Interviewer: The target is a bacterial CULT domain-containing protein, possibly just one domain of it.

Its sequence is: MIRCRACGAPITRRAWAIRVRDAHEHTVFNPAGLVFRIGCFVEAPGVRPFGPRSTAFSWFPGHAWMVSACAGCGCHLGWLFLAEPSAPGAPARPPVFHGLVLDRLVEGAGDSPSTPSA

The starting binder is a nanobody: QVQLVESGGGLVQAGGSLRLSCAVSGRISDSWPMGWFRQAPGKEREFVAGIIYSAGLIYVADSAKGRFTISRDNAKNSVYLQMDSLKPEDTALYYCAASPSVREFFSGFRGPRAYWGQGTQVTVSS

This is the structural model for those sequences.
């Protein structure tokens, strides 16, 4: 289980990590020059999106973004990326994925299964 | 413990400029939403401008667009409101707000995790 560093709330799982644009991890920067190491995930039930959808300065062409925050404590954890409508016949893109700031996450052992899987 | 202290208010003629500062004492990060609000006598407090620096988000109220600019200096733990082309209707007590929660930003800093300053008076004479 991957958890919010600030409050420990469950965010996502390693098994839900995906590659987007040929990598799971991306080093990106925002318009103010802050640098982020983000990881891409297909699912992140522990975050909630906020604010308007935007395409401005999107790190993933063809995707708009919304800011995402911890559903538990509300701290900023990353962005929800949403595929824009594409022309007929355009290459497939992931329709939705999460870009999460890895420095704001911890992988905790506290949710280890109580019984081993076969 | 987080405390906010506004400064830079004063009396200015219409068309003039002021720069408000909000100094933050205590532990905050670049991910904390911060904003400026104002309240004229007999009116409700209204949003002026806000910033979520780590998300690259800046919002400015329609009444202030093109005239007011919000910025943040993380090294000084400070947020600024540059106010240009001031009008008499900008006369108000200006408040700084902050929260560790993005949810609080979009709720107008109305919840228990919101921090508010005491305000700084801006008076614009005609």
């Amino acid at each position: 289980m991957i958890r919010c560093r600030a409050c420990g709330a469950p965010i996502t799982r390693r098994a839900w990590a995906i590659r987007v644009r040929d990598a799971h991890e991306h080093t990106v920067f925002n318009p103010a020059g802050l640098v982020f190491r983000i990881g891409c995930f297909v699912e992140a039930p522990g975050v909630r999106p906020f604010g308007p959808r935007s395409t401005a300065f999107s790190w993933f062409p063809g995707h708009a973004w919304m800011v995402s925050a911890c559903a538990g404590c509300g701290c900023h954890l990353g962005w929800l990326f949403l595929a824009e409508p594409s022309a007929p016949g355009a290459p497939a893109r992931p329709p939705v994925f999460h870009g999460l700031v890895l420095d704001r996450l911890v992988e905790g052992a506290g949710d280890s299964p109580s019984t081993p899987s076969a | 413990q987080v405390q906010l202290v506004e400064s830079g208010g004063g009396l200015v003629q219409a068309g003039g400029s002021l720069r408000l500062s909000c100094a933050v004492s205590g532990r905050i990060s670049d991910s904390w939403p911060m904003g400026w609000f104002r309240q004229a006598p007999g009116k409700e407090r209204e949003f002026v401008a806000g910033i979520i620096y780590s998300a690259g988000l800046i919002y400015v109220a329609d009444s202030a667009k093109g005239r007011f600019t919000i910025s943040r200096d993380n090294a000084k733990n400070s947020v600024y409101l540059q106010m240009d082309s001031l009008k008499p209707e900008d006369t108000a007590l200006y408040y700084c707000a902050a929260s560790p929660s993005v949810r609080e930003f979009f709720s107008g800093f109305r919840g228990p995790r919101a921090y508010w300053g005491q305000g700084t008076q801006v008076t614009v004479s005609s």

Where do they meet?

Designer: On a patch of target strands and loops with several exposed hydrophobic side chains. The binder's CDR2 lies against target Asn30, Leu34, Phe36 and Val67, while its CDR3 covers target Phe50 and the loop around Gly74. All these complexes are modeled, and every binding outcome is predicted rather than measured. Numbering is sequential along each chain, not by an antibody scheme.

Interviewer: What happens when binder Asp30 goes to Gly and Arg113 to Tyr?

Designer: Predicted affinity is far lower. In the parent sequence, meaning the best design so far, Asp30 touches target Leu34 and forms a salt bridge with target Arg104, while Arg113 hydrogen-bonds to the backbone of target Cys73. The mutant has no reliable placement, and either loss could be responsible.

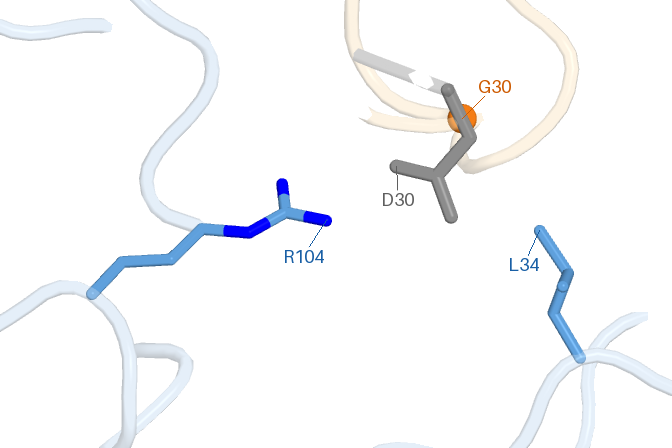
Binder Asp30 to Gly is shown near target Leu34 and Arg104, with the old side chain gray, the new residue orange and target residues blue. Only one of the repeated predictions is pictured each time, with dashes for its possible hydrogen bonds; the description keeps to bonds found in a majority of the models.

Interviewer: What about binder Tyr53 to Thr with Ala55 to Arg?

Designer: That pair is strongly disfavored by the calculation. Tyr53 rests on target Ala32 and Leu34, and Ala55 on target Val67 and His76. Arginine may be too long for the alanine's space, but without a dependable complex that is only an inference.

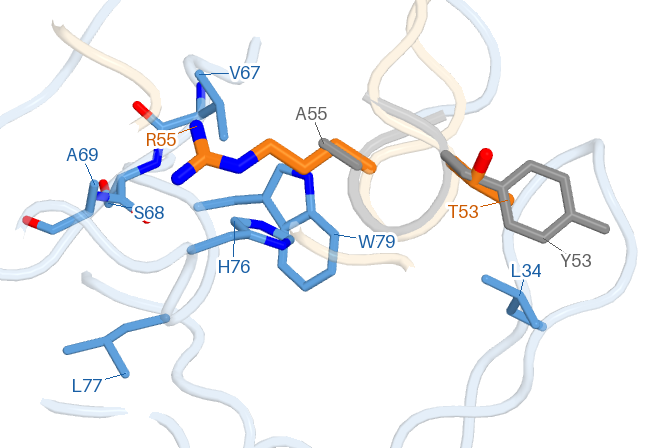
Binder Tyr53 to Thr and Ala55 to Arg are overlaid on the parent's pose near target Leu34, Val67 and His76.

Interviewer: And binder Tyr53 to Leu with Ser54 to Asp?

Designer: This is predicted to be helpful, and both substitutions enter the parent sequence. Leu53 keeps the tyrosine's contacts, and both positions retain backbone hydrogen bonds to target Asn30. Asp54 trades serine's hydrogen bond to target His76 for a salt bridge with target Arg104, which binder Asp30 gives up. Binder Arg103 also gains a hydrogen bond to the backbone of target Gly72. Position 54 may be a better place for the negative charge, though neither substitution is tested alone.

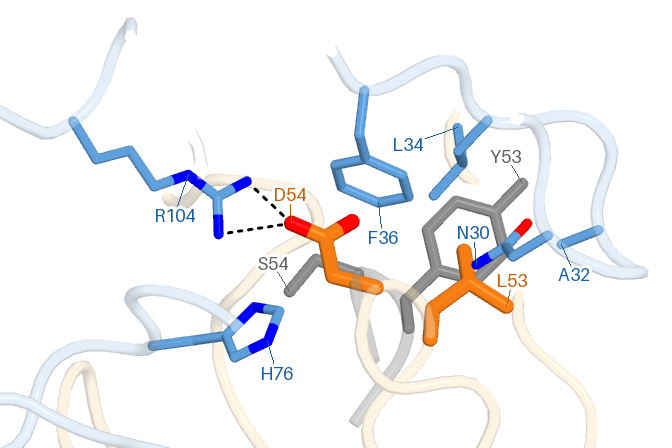
Binder Tyr53 to Leu and Ser54 to Asp appear with target Asn30, Leu34, His76 and Arg104.

Interviewer: Suppose binder Asp54 returns to Ser while Val102 goes to Tyr.

Designer: The predicted effect is strongly negative, and the binding geometry becomes uncertain. Serine cannot make the salt bridge. Val102 nestles among target Phe50, Val67, Ala69 and His76, with its backbone hydrogen-bonded to that of target Gly74, so a tyrosine ring could crowd this spot.

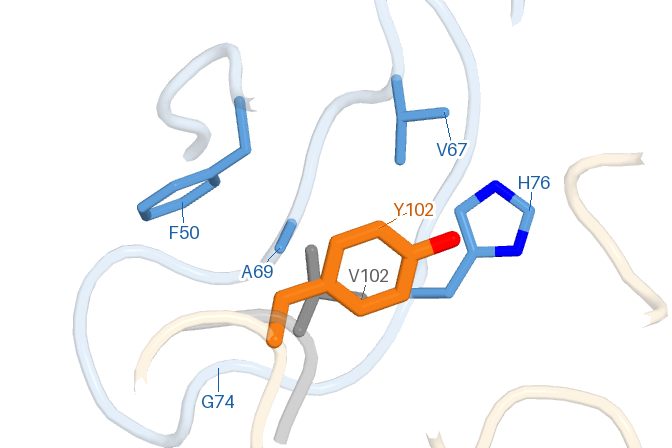
Binder Val102 to Tyr is shown among target Phe50, Val67, Ala69 and His76.

Interviewer: How do binder Leu53 to Thr and Phe106 to Tyr fare?

Designer: They are predicted to be harmless but bring no gain, so the parent sequence stays. Thr53 loses target Ala32 while keeping target Leu34 and Asn30. Tyr106 lies on target Phe50 and Gly51, as phenylalanine does. Since threonine is tolerated here, Arg55 looks the likelier culprit in the earlier Thr53 mutant.

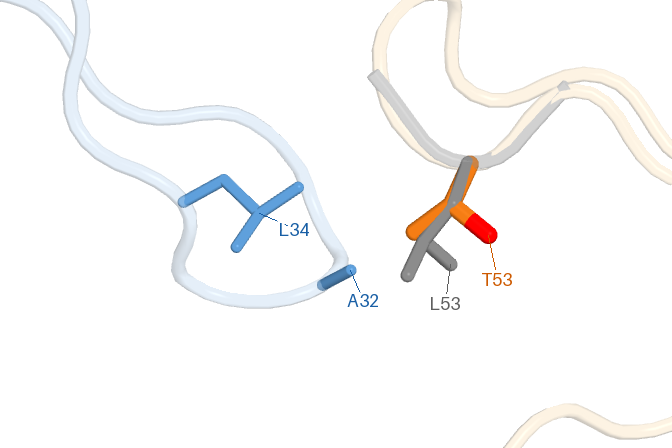
Binder Leu53 to Thr is drawn beside target Ala32 and Leu34.

Interviewer: What of binder Leu53 to Trp with Arg113 to Gly?

Designer: Predicted affinity is lower. Tryptophan reaches the same target residues as leucine, while Gly113 loses the hydrogen bond to target Cys73, and binder Ala55 slips off target Val67. The added bulk seems to offer nothing to offset those losses.

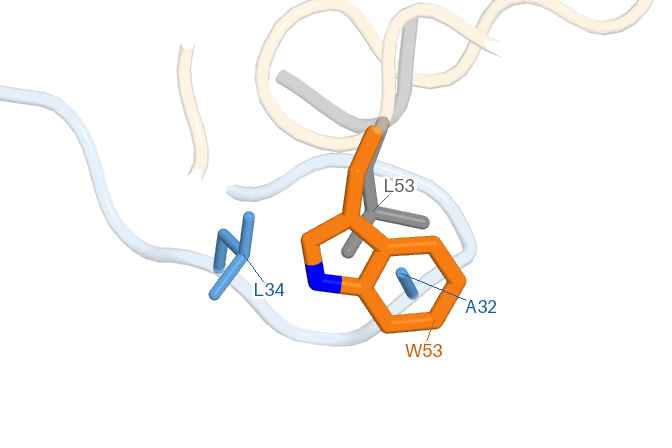
Binder Leu53 to Trp is drawn beside target Ala32 and Leu34.

Interviewer: And binder Pro100 to Thr with Arg103 to Val?

Designer: The calculation disfavors them. Position 100 only grazes the target either way. Val103 still touches target Phe50 but lacks arginine's hydrogen bonds to the backbone of target Ala71 and Gly72. Binder Ala55 and Val102 also lose some packing, although Arg113 gains some against target Cys73. This target loop seems to suit a long hydrogen-bond donor.

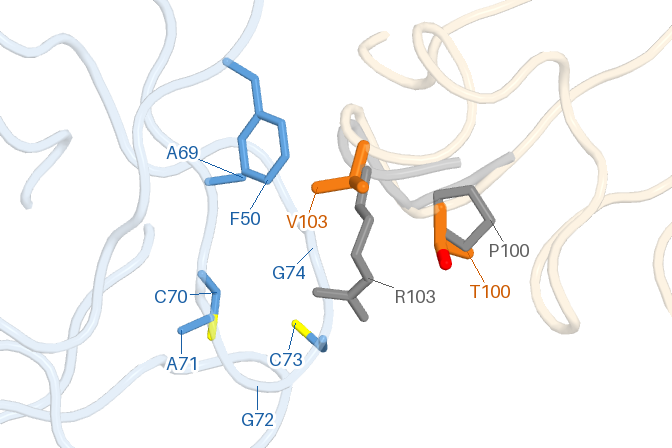
Binder Pro100 to Thr and Arg103 to Val appear with target Phe50, Ala71, Gly72 and Gly74.

Interviewer: What if binder Pro100 goes to Ser and Val102 to Thr?

Designer: That is predicted to be harmful. Ser100 remains peripheral. Thr102 keeps the backbone bond to target Gly74 but loses valine's packing, and binder Arg113 loses its bond to target Cys73. Threonine is nearly valine's shape, so its hydroxyl may be unwelcome on this largely nonpolar patch. Removing proline could also loosen the loop.

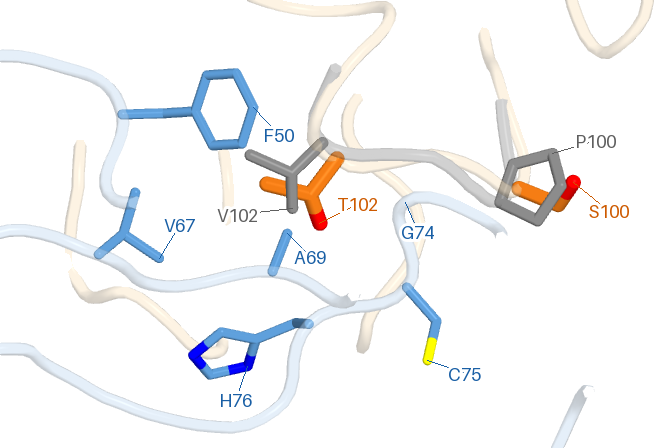
Binder Pro100 to Ser and Val102 to Thr appear with target Phe50, Val67, Gly74 and Cys75.

Interviewer: How about binder Asp54 to Leu with Val102 to His?

Designer: Predicted affinity is much lower, and no trustworthy complex emerges. Leucine removes the charge facing target Arg104, while histidine puts a larger, polar ring where valine fits. Both plausibly contribute.

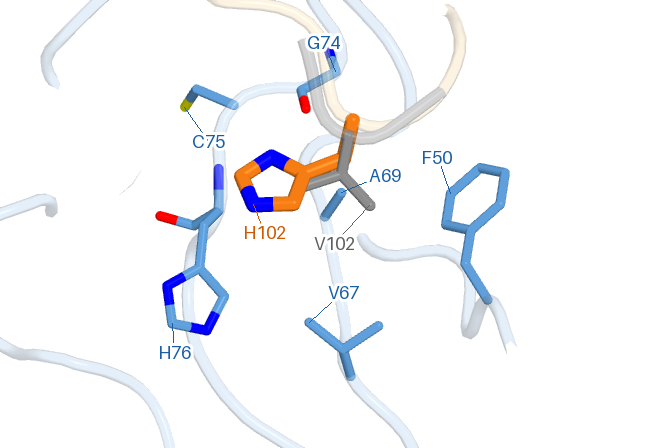
Binder Val102 to His is overlaid on the parent's pose near target Phe50, Val67, Ala69 and His76.

Interviewer: What comes of binder Arg103 to Tyr and Arg113 to Leu?

Designer: The predicted effect is negative. Tyr103 keeps target Phe50, adds packing on target Ala71 and Gly74, and hydrogen-bonds to the target backbone at Cys70 and Ala71 instead of Ala71 and Gly72. Leu113, however, merely brushes target Cys73 and loses the hydrogen bond. That loss, or the removal of two positive charges, may outweigh the extra packing.

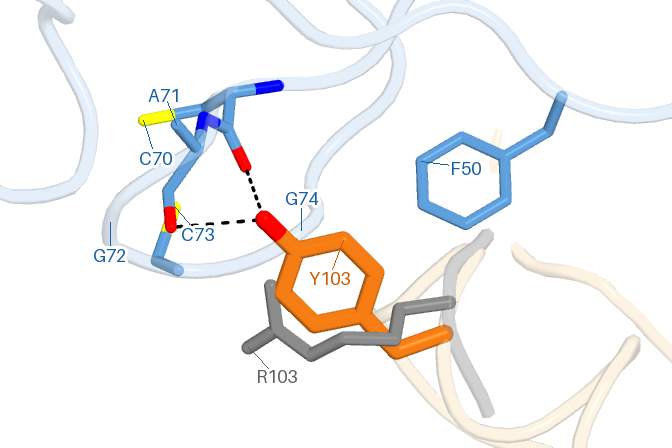
Binder Arg103 to Tyr is shown with target Phe50, Cys70, Ala71 and Gly74.

Interviewer: And binder Gly56 to Trp with Leu57 to Phe?

Designer: Predicted affinity is higher, and this mutant becomes the parent sequence. Glycine scarcely reaches target Asn30, whereas Trp56 spreads over target Pro31, Ala32 and Phe57. The binder's own residue 57 leaves target Trp65 and Val67 for target Pro52, which binder Tyr59 no longer touches. Covering fresh nonpolar surface with a broad ring is a plausible reason, but the credit belongs to the pair.

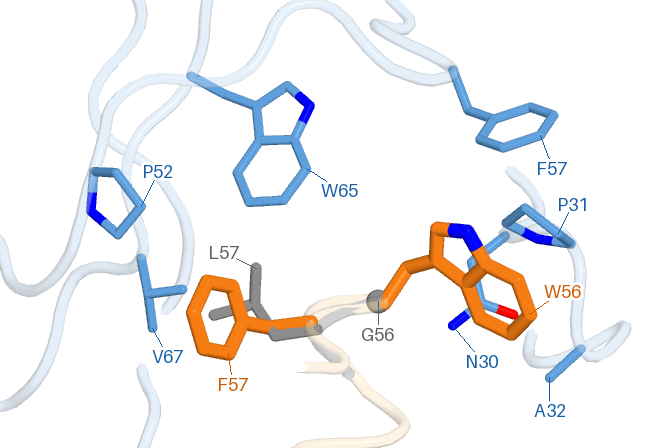
Binder Gly56 to Trp and Leu57 to Phe appear with target Pro31, Ala32, Pro52, Phe57 and Trp65.

Interviewer: What about binder Phe106 to Thr with Arg113 to Val?

Designer: They are predicted to be very harmful. Thr106 keeps target Phe50 but loses target Gly51, and Val113 makes no lasting contact. Binder Val102 also leaves target Ala69, while binder Phe57 picks up target Gly51 and Val67. Shortening both side chains probably undermines CDR3's hold.

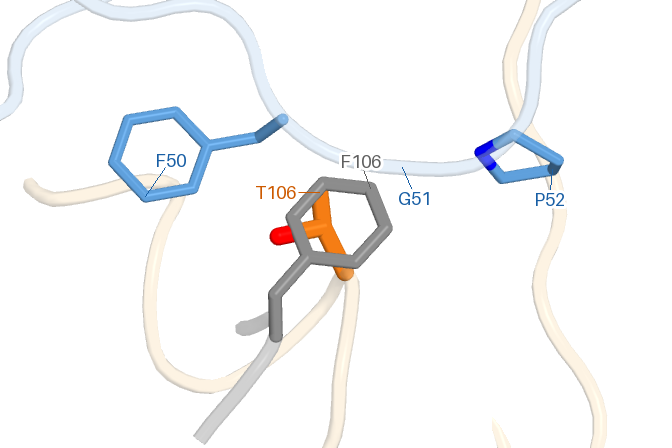
Binder Phe106 to Thr is drawn beside target Phe50, Gly51 and Pro52.

Interviewer: Suppose binder Leu53 goes to Phe and Val102 to Ser.

Designer: The calculation strongly disfavors that mutant and cannot place it with confidence. Other aromatic residues at position 53 keep leucine's contacts, so suspicion falls on Ser102. Small and polar, it would poorly replace valine against target Phe50, Val67 and Ala69.

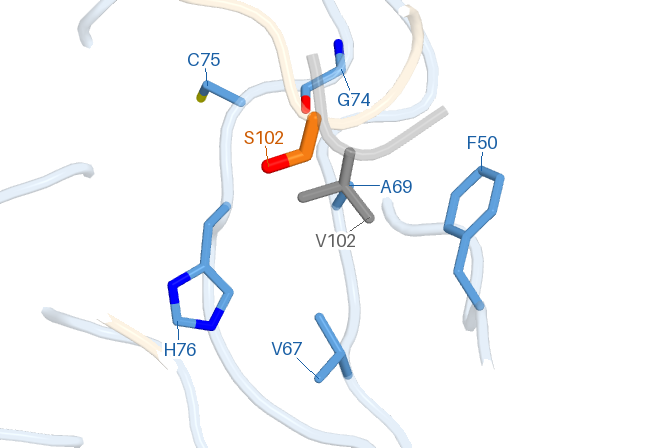
Binder Val102 to Ser is shown among target Phe50, Val67, Ala69 and His76.

Interviewer: How do binder Asp54 to Phe and Phe106 to Val fare?

Designer: Predicted affinity is far lower, with no reliable structure to inspect. Phe54 cannot form the salt bridge with target Arg104, and Val106 lacks the flat ring that covers target Phe50 and Gly51. Their effects can't be separated.

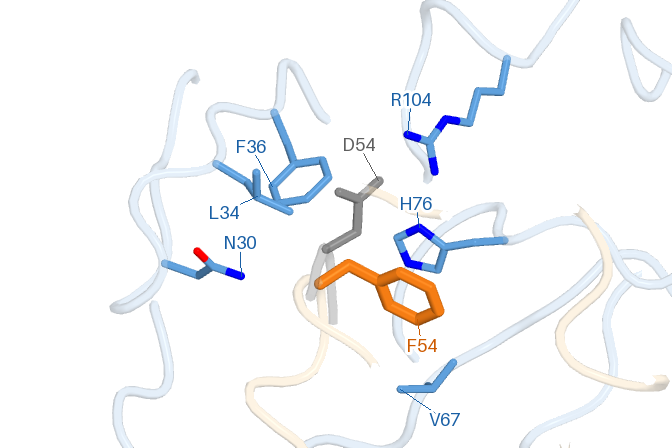
Binder Asp54 to Phe is shown near target Asn30, Phe36 and Arg104.

Interviewer: And binder Asp54 to Tyr with Arg103 to Leu?

Designer: The predicted effect is sharply negative, and the docking is unresolved. The mutant gives up both the charge paired with target Arg104 and the arginine bonded to the backbone of target Ala71. Hydrophobic bulk apparently cannot stand in for these polar interactions.

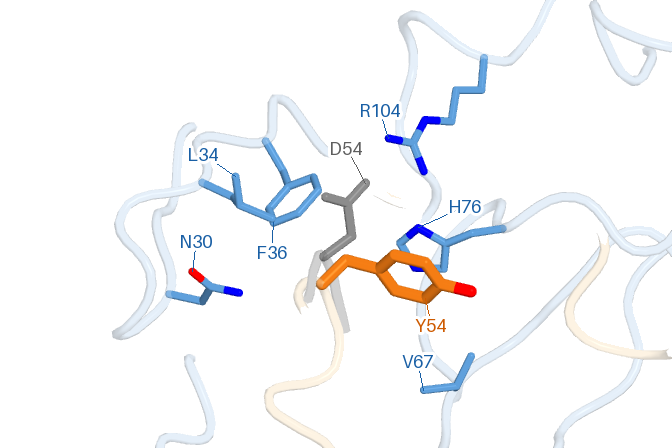
Binder Asp54 to Tyr is shown near target Asn30, Phe36 and Arg104.

Interviewer: What happens with binder Ile28 to Thr and Ser31 to Asn?

Designer: The pair is favored by the calculation and joins the parent sequence. Position 28 has no consistent target contact before or after. Ser31 skims target His76 and Arg104, and Asn31 just as faintly meets target Leu34. The contacts don't explain this gain.

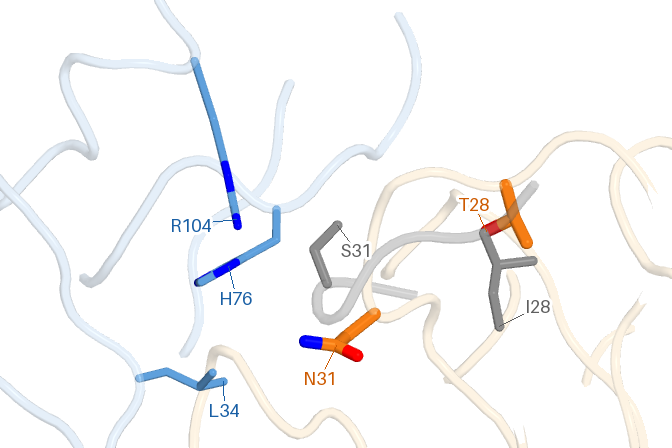
Binder Ile28 to Thr and Ser31 to Asn appear with target Leu34, His76 and Arg104.

Interviewer: What about binder Trp56 to Val with Phe106 to Gln?

Designer: That is predicted to be severely harmful, leaving no convincing arrangement, so the parent sequence stands. Valine is probably too short to span target Pro31, Ala32 and Phe57, and glutamine puts a flexible, polar chain in place of the ring on target Phe50. Either could account for the drop.

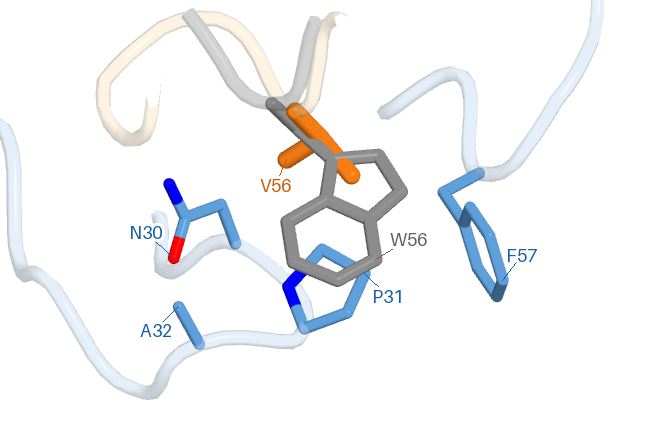
Binder Trp56 to Val is drawn beside target Pro31, Ala32 and Phe57.

Interviewer: Which design is best overall?

Designer: It is this one: QVQLVESGGGLVQAGGSLRLSCAVSGRTSDNWPMGWFRQAPGKEREFVAGIILDAWFIYVADSAKGRFTISRDNAKNSVYLQMDSLKPEDTALYYCAASPSVREFFSGFRGPRAYWGQGTQVTVSS

It carries Ile28 to Thr, Ser31 to Asn, Tyr53 to Leu, Ser54 to Asp, Gly56 to Trp and Leu57 to Phe. Its predicted affinity is far higher than the starting binder's, and its interface is modeled with confidence.

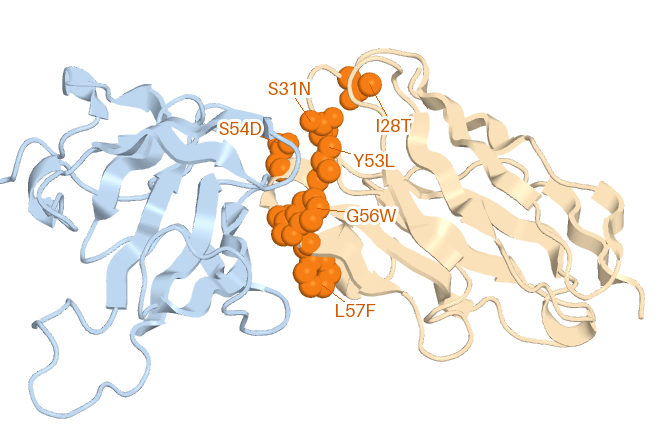
The whole final complex shows the target in pale blue and the binder in pale orange, with side chains that differ from the start as orange spheres.

Interviewer: So what does this target want from a binder?

Designer: The substitutions come in pairs, so preferences at single positions are inferred. In CDR2, the predictions favor an acid at binder position 54 facing target Arg104, backbone hydrogen bonds to target Asn30, and a small residue at binder position 55. They also favor aromatic rings at binder positions 56 and 57, over target Pro31 and Pro52 respectively. Binder position 53 is more forgiving, with leucine serving well.

In CDR3, they favor compact, nonpolar Val102, an aromatic ring at position 106 against target Phe50, and binder Arg103 and Arg113 hydrogen-bonding to the target's loop backbone from Ala71 to Cys73. On the binder, they argue against polar or bulky residues at 102, losing the charge at 54, removing the rings at 56 and 106, and replacing either of those arginines.